How does a small helical protein hold on to a surface where greasy side chains lie among polar and charged ones? That is the problem posed by this site on a YCII-related domain-containing protein. Covering its leucines, methionines and prolines can release water favorably, but any polar group buried along with them needs a new partner.

The target sequence is: MQFLLLVYLDATLLDTLPDGEADSMMRHCFANADVMHQQGQLLQAQQLEPATTARSVRVRSGAVRVSDGPFAETKEVLGGFNLIEAADMDEALRIAATFPWAATGCIEVRPVRDMHAVRRQVGAPAGDLSVQRHNVSVTSPNASGNVDAA

The starting design, a 92-residue minibinder, is: SEEENLSEDEKKFLEELVKLFEERFNELREELENGDISIQEFIIRVLRFQFGLLDKIKENFPISGDLYQAIFSKIMKFLGRVLDLYDKYQAQ

A model of the two together, with the target as the first chain:
């Protein structure tokens, strides 16, 4: 099963880490992530630019409205994500607890939906975004005969 | 990234390493509590010791990915304890 780890960071805790030691911690975080990726546990990991670079978009009363900042103002601010493979929620929680971000903030663990099933339910054609599993051979014919008009 | 894949030798090595981390952590915590070092210096010395030792281990021994993950996981548990102490010293 796939789980999304949503990483929320407390900037005040991050700012307590001395620059040199923070860099050393990050080097080891990347090395650990590389091991997890090689073993198939970590499928993707990304850090986000600071929340001050965020913009939010809504459409209300037929108008596009853009506001500065993240969706919600919080003490712990979305700073990144990890997509993991785990057998169940208990394993996903154990994996999440091994990241430093659990100590410097909060990690929300959310199961990823089966997007094949969602597409079938609404009558949408199969697509690369929902068909491509991390272990599926790319040499197999795509089950979707439909190419979406871009 | 869990200990379940470690050999018996790797488990013993991990246990000894965690013991060293604990001993140093407790020495520094006593210095902090006695006022000999600041909370900022405490953070520096704990992180420098643990990641410095991890660097030396990687340089001098062929360690498995599983062992590396297990060591990193233990260091992250110590980070949680460091930040707990930071919060205590901010409540002054």

All structures here are computed, and the effect of each change is inferred from a prediction rather than measured. The binder meets the target with its second helix (including positions 43 to 55) and its third (including 65 to 87). Each step alters the baseline, the best design so far, and changes always refer to binder residues.

What does D55M+F72Y+S73E+L79A do to the starting design? Binder D55 forms a salt bridge with target R27 and a hydrogen bond with H28. F72 rests against target H28, C29, N32 and P100, S73 against T98, and L79 against P100 and A103.

Predicted binding is sharply reduced, and the changes are dropped. No reliable bound arrangement emerges. Losing a charge pair, crowding the ring at 72, adding an acid and shrinking a leucine could each contribute.

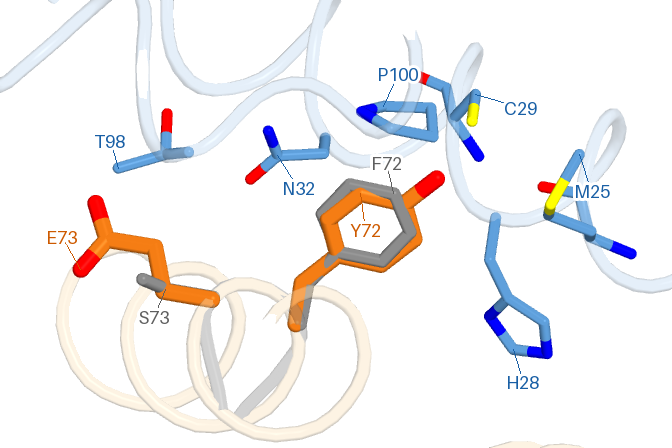
F72Y and S73E, overlaid on the earlier pose near target H28, N32, T98 and P100, with old side chains gray, new ones orange and target residues blue. Here and below, any dashes link polar atoms that lie close in one sampled model; the text follows the consensus of the predictions, so the two can differ.

What about L79S alone? This replaces the third-helix leucine that covers target P100 and A103 with a small polar residue.

The change is predicted to impair binding severely, and the model cannot place the binder with confidence. Proline and alanine side chains offer a hydroxyl no partner, and serine probably leaves them poorly covered. L79 stays.

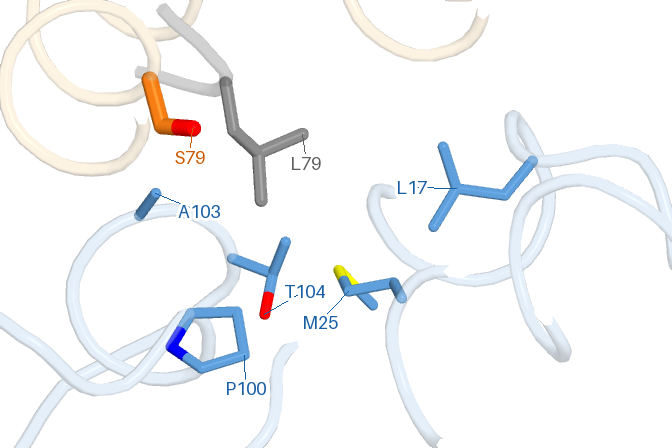
L79S with target L17, M25, P100, A103 and T104.

How does the binder respond to F51D+F72N? F51, on the second helix, lies against target M25 and H28, while F72 meets H28, C29, N32 and P100 from the third.

Predicted binding falls steeply, leaving no trustworthy pose, and the baseline stands. The two rings probably exclude water from this patch, which short polar side chains would do poorly, although the pair cannot show which loss matters more.

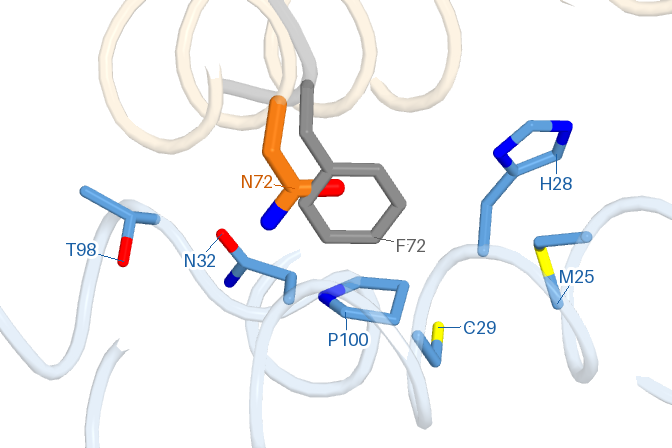
F72N, superimposed on the earlier pose, among target M25, H28, C29, N32, T98 and P100.

What follows from L54T+L83A? Binder L54 touches target H28, and L83 sits on A103 and T104.

Together they are predicted to impair binding greatly and are discarded. With no dependable complex to inspect, the cause is uncertain. Both remove nonpolar bulk, at separate parts of the interface, and either might loosen the fit.

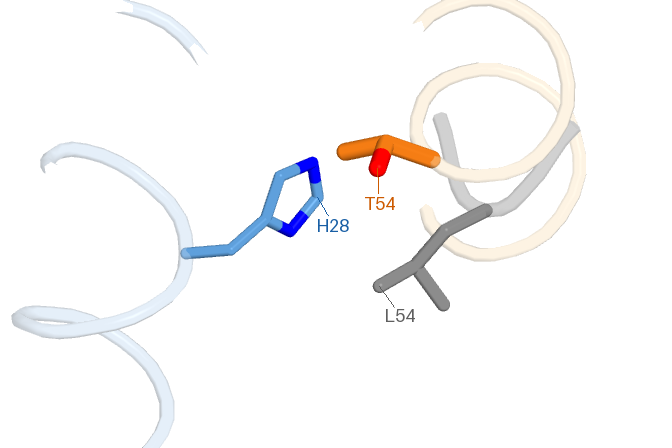
L54T, laid over the earlier pose, beside target H28.

What happens with M76V? This third-helix methionine lies along target T98, F99 and P100.

Predicted binding is improved, and M76V enters the baseline. Valine touches the same three residues. Elsewhere, binder F51 reaches target S24 and S1 hydrogen-bonds to Q41, while R48 loses its packing against target E21 and Y86 leaves L13. A compact, less flexible side chain may let the helix seat better, but the contacts alone do not settle the reason.

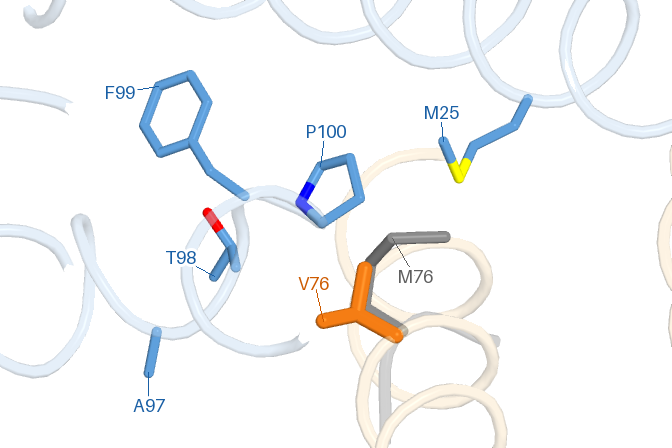
M76V with target M25, A97, T98, F99 and P100.

How does G65N+S73A+L83K+Y86F play out along the third helix? G65 only grazes target V35 and Q39. S73 contacts target T98, L83 contacts A103 and T104, and Y86 now touches just T16.

The set is predicted to improve binding, and all four are kept. N65 rests on target V35, while A73 hardly reaches T98. K83 forms a salt bridge with target D10 and lies against L13 and T104, though it also approaches the positive K75. F86 spreads over target T12, L13 and T16. Among other shifts, binder L47 moves from target E21 to L17, and Q69 hydrogen-bonds to Q39.

Lysine plausibly suits this spot because its carbon chain can cover a leucine while its tip meets an acid. Still, no single change can take the credit.

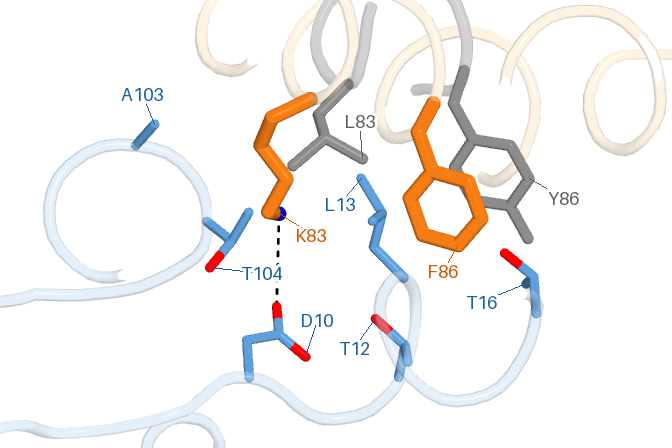
L83K and Y86F with target D10, T12, L13, T16, A103 and T104.

Does L54I make a difference? The second-helix leucine has one target partner, H28.

Predicted binding is essentially unchanged, so L54 remains. Isoleucine touches the same histidine, suggesting that either branching pattern will serve when size and nonpolar character are preserved.

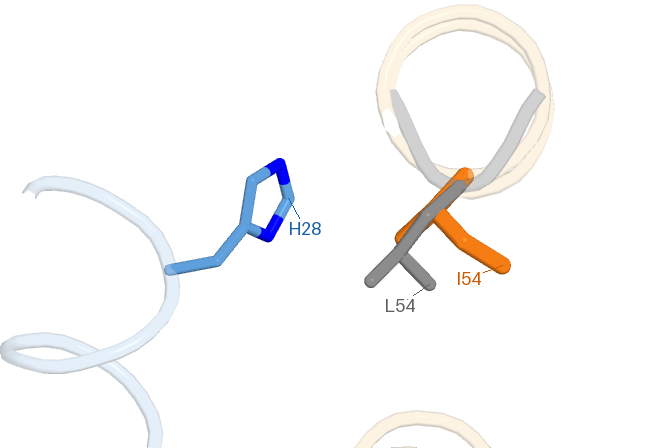
L54I next to target H28.

What comes of E2N+F72W? Binder E2 sits in a loop with no lasting target contact, and F72 lies against target H28, C29, N32 and P100.

This pair improves predicted binding and joins the baseline. N2 makes no steady contact either. W72 keeps target H28, N32 and P100, trades C29 for M25, and hydrogen-bonds to the backbone of T98. Binder F51 now touches target S24 instead of H28, and Y68 loses its bond to the H28 backbone.

Tryptophan offers a broad ring with an NH donor, a reasonable match for a nonpolar patch beside a backbone carbonyl. That makes it the likelier contributor, though it is not tested without E2N.

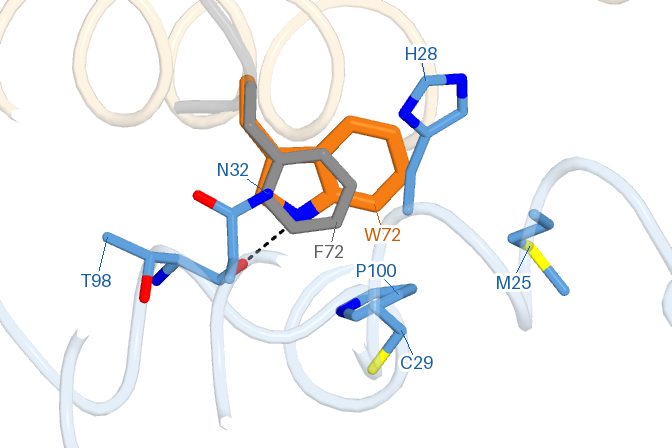
F72W among target M25, H28, C29, N32, T98 and P100.

What is the effect of F86G? Near the end of the third helix, this ring covers target T12, L13 and T16.

Predicted binding is reduced, and F86 is retained. Glycine has no steady target contact, and added packing between binder K83 and target D10 does not compensate. The likely cost is uncovering the leucine and threonine methyl groups, perhaps along with a floppier helix.

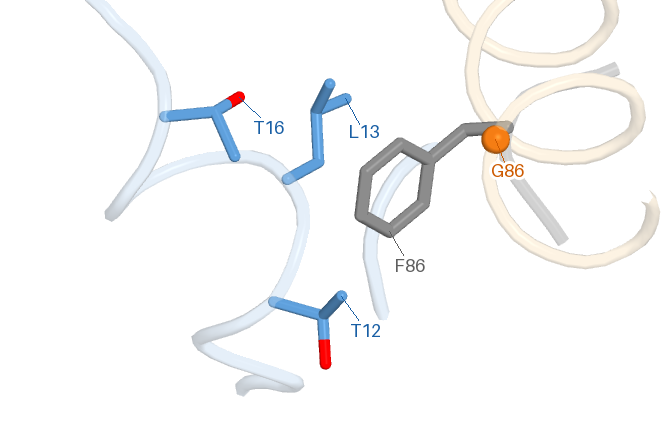
F86G with target T12, L13 and T16.

Where does R45E lead? It reverses a second-helix charge that has no regular partner on the target.

The prediction shows about the same binding, and the baseline keeps R45. Glutamate also stays clear of the target, which probably explains why the sign of the charge matters little.

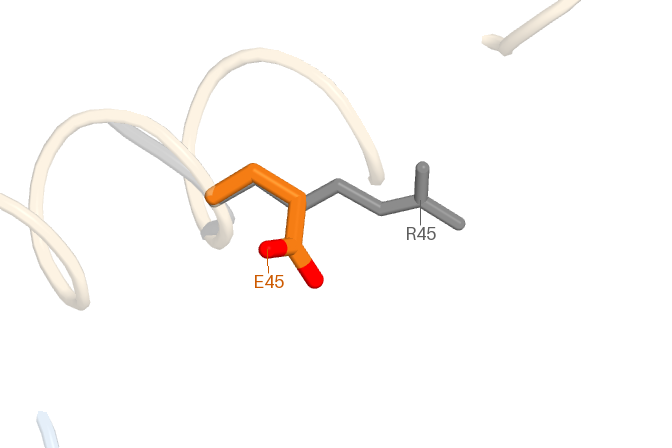
R45E, with no target residue near enough to draw.

And E15D? This shortens an acid on the binder's first helix that makes no persistent target contact.

Again predicted binding holds level, and the change is not adopted. D15 remains out of contact, and binder Y68 picks up packing against target H28 without evident benefit. Keeping the charge at a position outside the interface seems to disturb little.

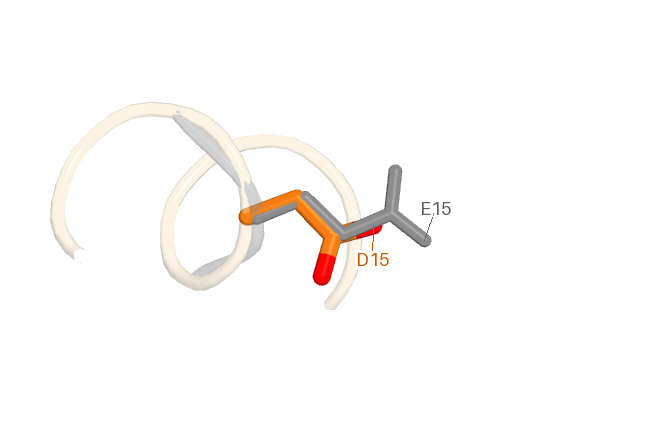
E15D, with no target residue within drawing range.

What does E8P+Q50D bring? Neither E8, in the first helix, nor Q50, in the second, touches the target consistently.

Predicted binding is greatly reduced, no credible pose is found, and both are rejected. Lost side-chain contacts cannot explain this. Proline lacks the backbone NH used in helical hydrogen bonding, and aspartate is a poor helix former, here placed next to binder F51. Either could disturb the fold that presents the binding face.

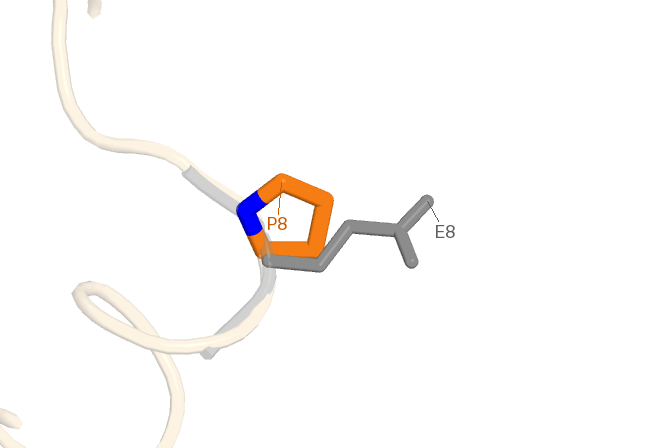
E8P, overlaid on the earlier pose, with no target residue close enough to show.

How does L79I compare with the baseline? Binder L79 now spans target P100, A103 and T104.

It leaves predicted binding much as it was, so leucine stays. I79 touches only target A103. Binder W72 loses target M25, while Y68 regains its bond to the H28 backbone. Set beside the earlier serine result, this suggests that nonpolar bulk matters more at 79 than the exact contacts.

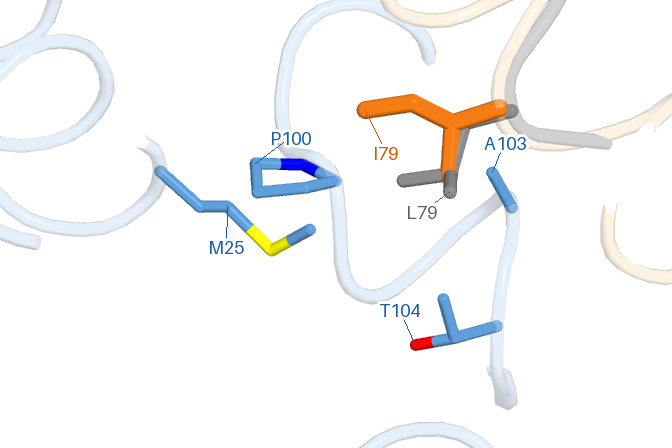
L79I with target M25, P100, A103 and T104.

What results from F51M+D55K+Q69G+F86M? Binder F51 lies on target S24 and M25, and D55 hydrogen-bonds to H28. Q69 rests on target V35, and F86 on T12, L13 and T16.

The combination is predicted to impair binding heavily and is set aside, with no convincing complex. Two flat rings become flexible chains, glycine enters a helix, and a positive charge replaces an acid that originally paired with target R27. Any of these might be responsible.

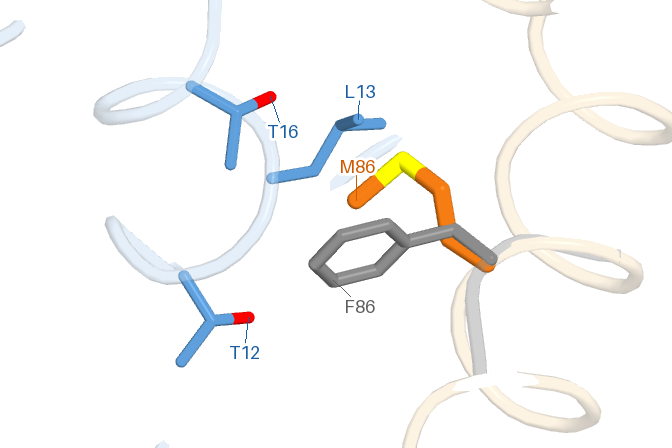
F86M, superimposed on the earlier pose, by target T12, L13 and T16.

What does D87P do? This aspartate, late in the third helix, only brushes target K75.

Binding is predicted to weaken, and D87 stays. P87 has no steady target contact, although binder K83 gains a hydrogen bond to the backbone of target T104. Proline may distort the turn carrying K83 and F86, and a weak attraction to target K75 may also be lost.

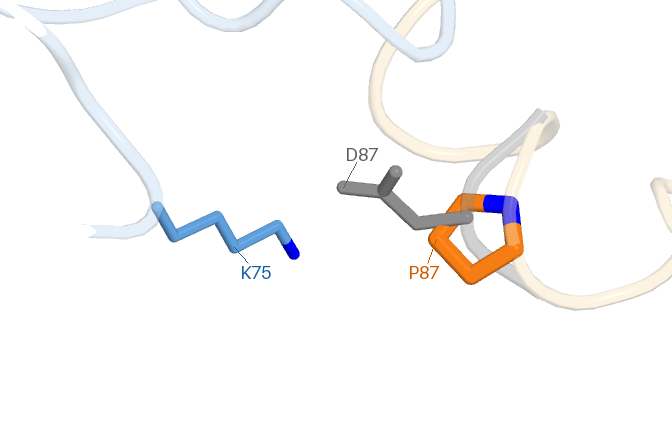
D87P near target K75.

How does I43S+Y68E+Q69L+K83N fare? Binder I43 touches target L13 and Q69 touches V35. Y68 hydrogen-bonds to target H28 and N32 while resting on A31 and N32. K83 pairs with target D10 and lies against L13 and T104, near K75.

Predicted binding drops drastically, the binder finds no well-defined position, and the baseline is retained. The set removes nonpolar cover, a hydrogen-bonding ring and a salt bridge at once, so the blame cannot be assigned.

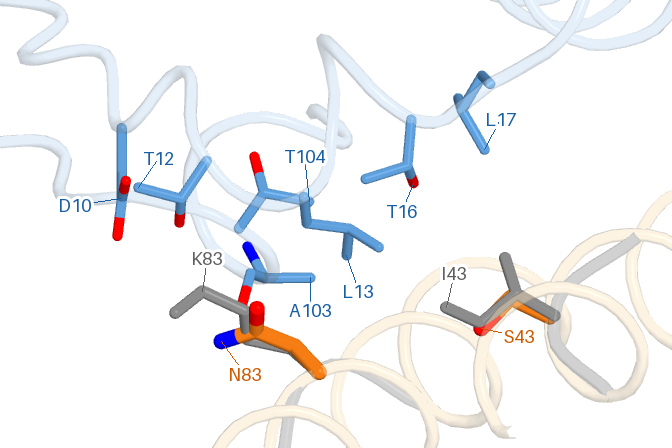
K83N and I43S, laid over the earlier pose, near target D10, L13, L17 and T104.

Which design comes out best? It carries E2N+G65N+F72W+S73A+M76V+L83K+Y86F, with a confidently modelled interface and predicted binding far better than at the start.

Its sequence is: SNEENLSEDEKKFLEELVKLFEERFNELREELENGDISIQEFIIRVLRFQFGLLDKIKENFPISNDLYQAIWAKIVKFLGRVKDLFDKYQAQ

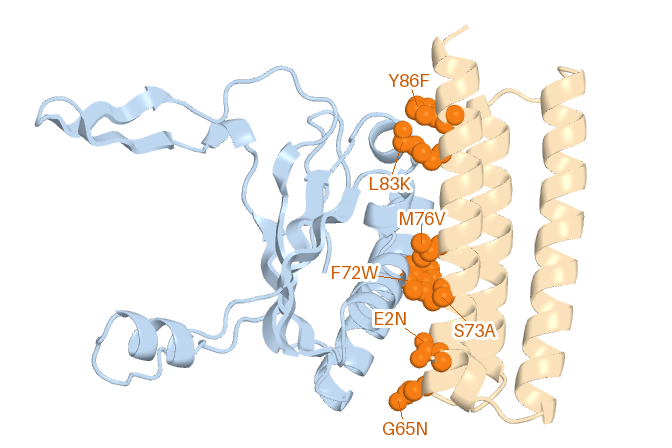
The whole final complex, with the target pale blue, the binder pale orange and side chains that differ from the start as orange spheres.

What, then, does this target want from a binder? The predictions favor a nonpolar face with well-placed polar partners. On the third helix, that means valine at 76 against target T98 to P100, leucine or isoleucine at 79 over A103, and a ring at 86 over T12, L13 and T16. Tryptophan at 72, bonding to the target T98 backbone, and lysine at 83, reaching target D10, also belong to the favored design, though each arrives with other changes.

The modelled interface further rests on binder I43, I44, L47 and F51 covering target L13, P18, L17 and M25, with leucine or isoleucine at 54 against H28. Binder R48 pairs with target E21, D55 and Y68 hydrogen-bond to H28, and N65 and Q69 cover V35. Most of these are not tested singly.

The predictions argue against serine at 79, glycine at 86, proline at 87, and combinations that strip rings or nonpolar bulk from the interface. The swaps at 15 and 45 appear neutral, but even positions outside the interface probably need residues that keep the helices intact.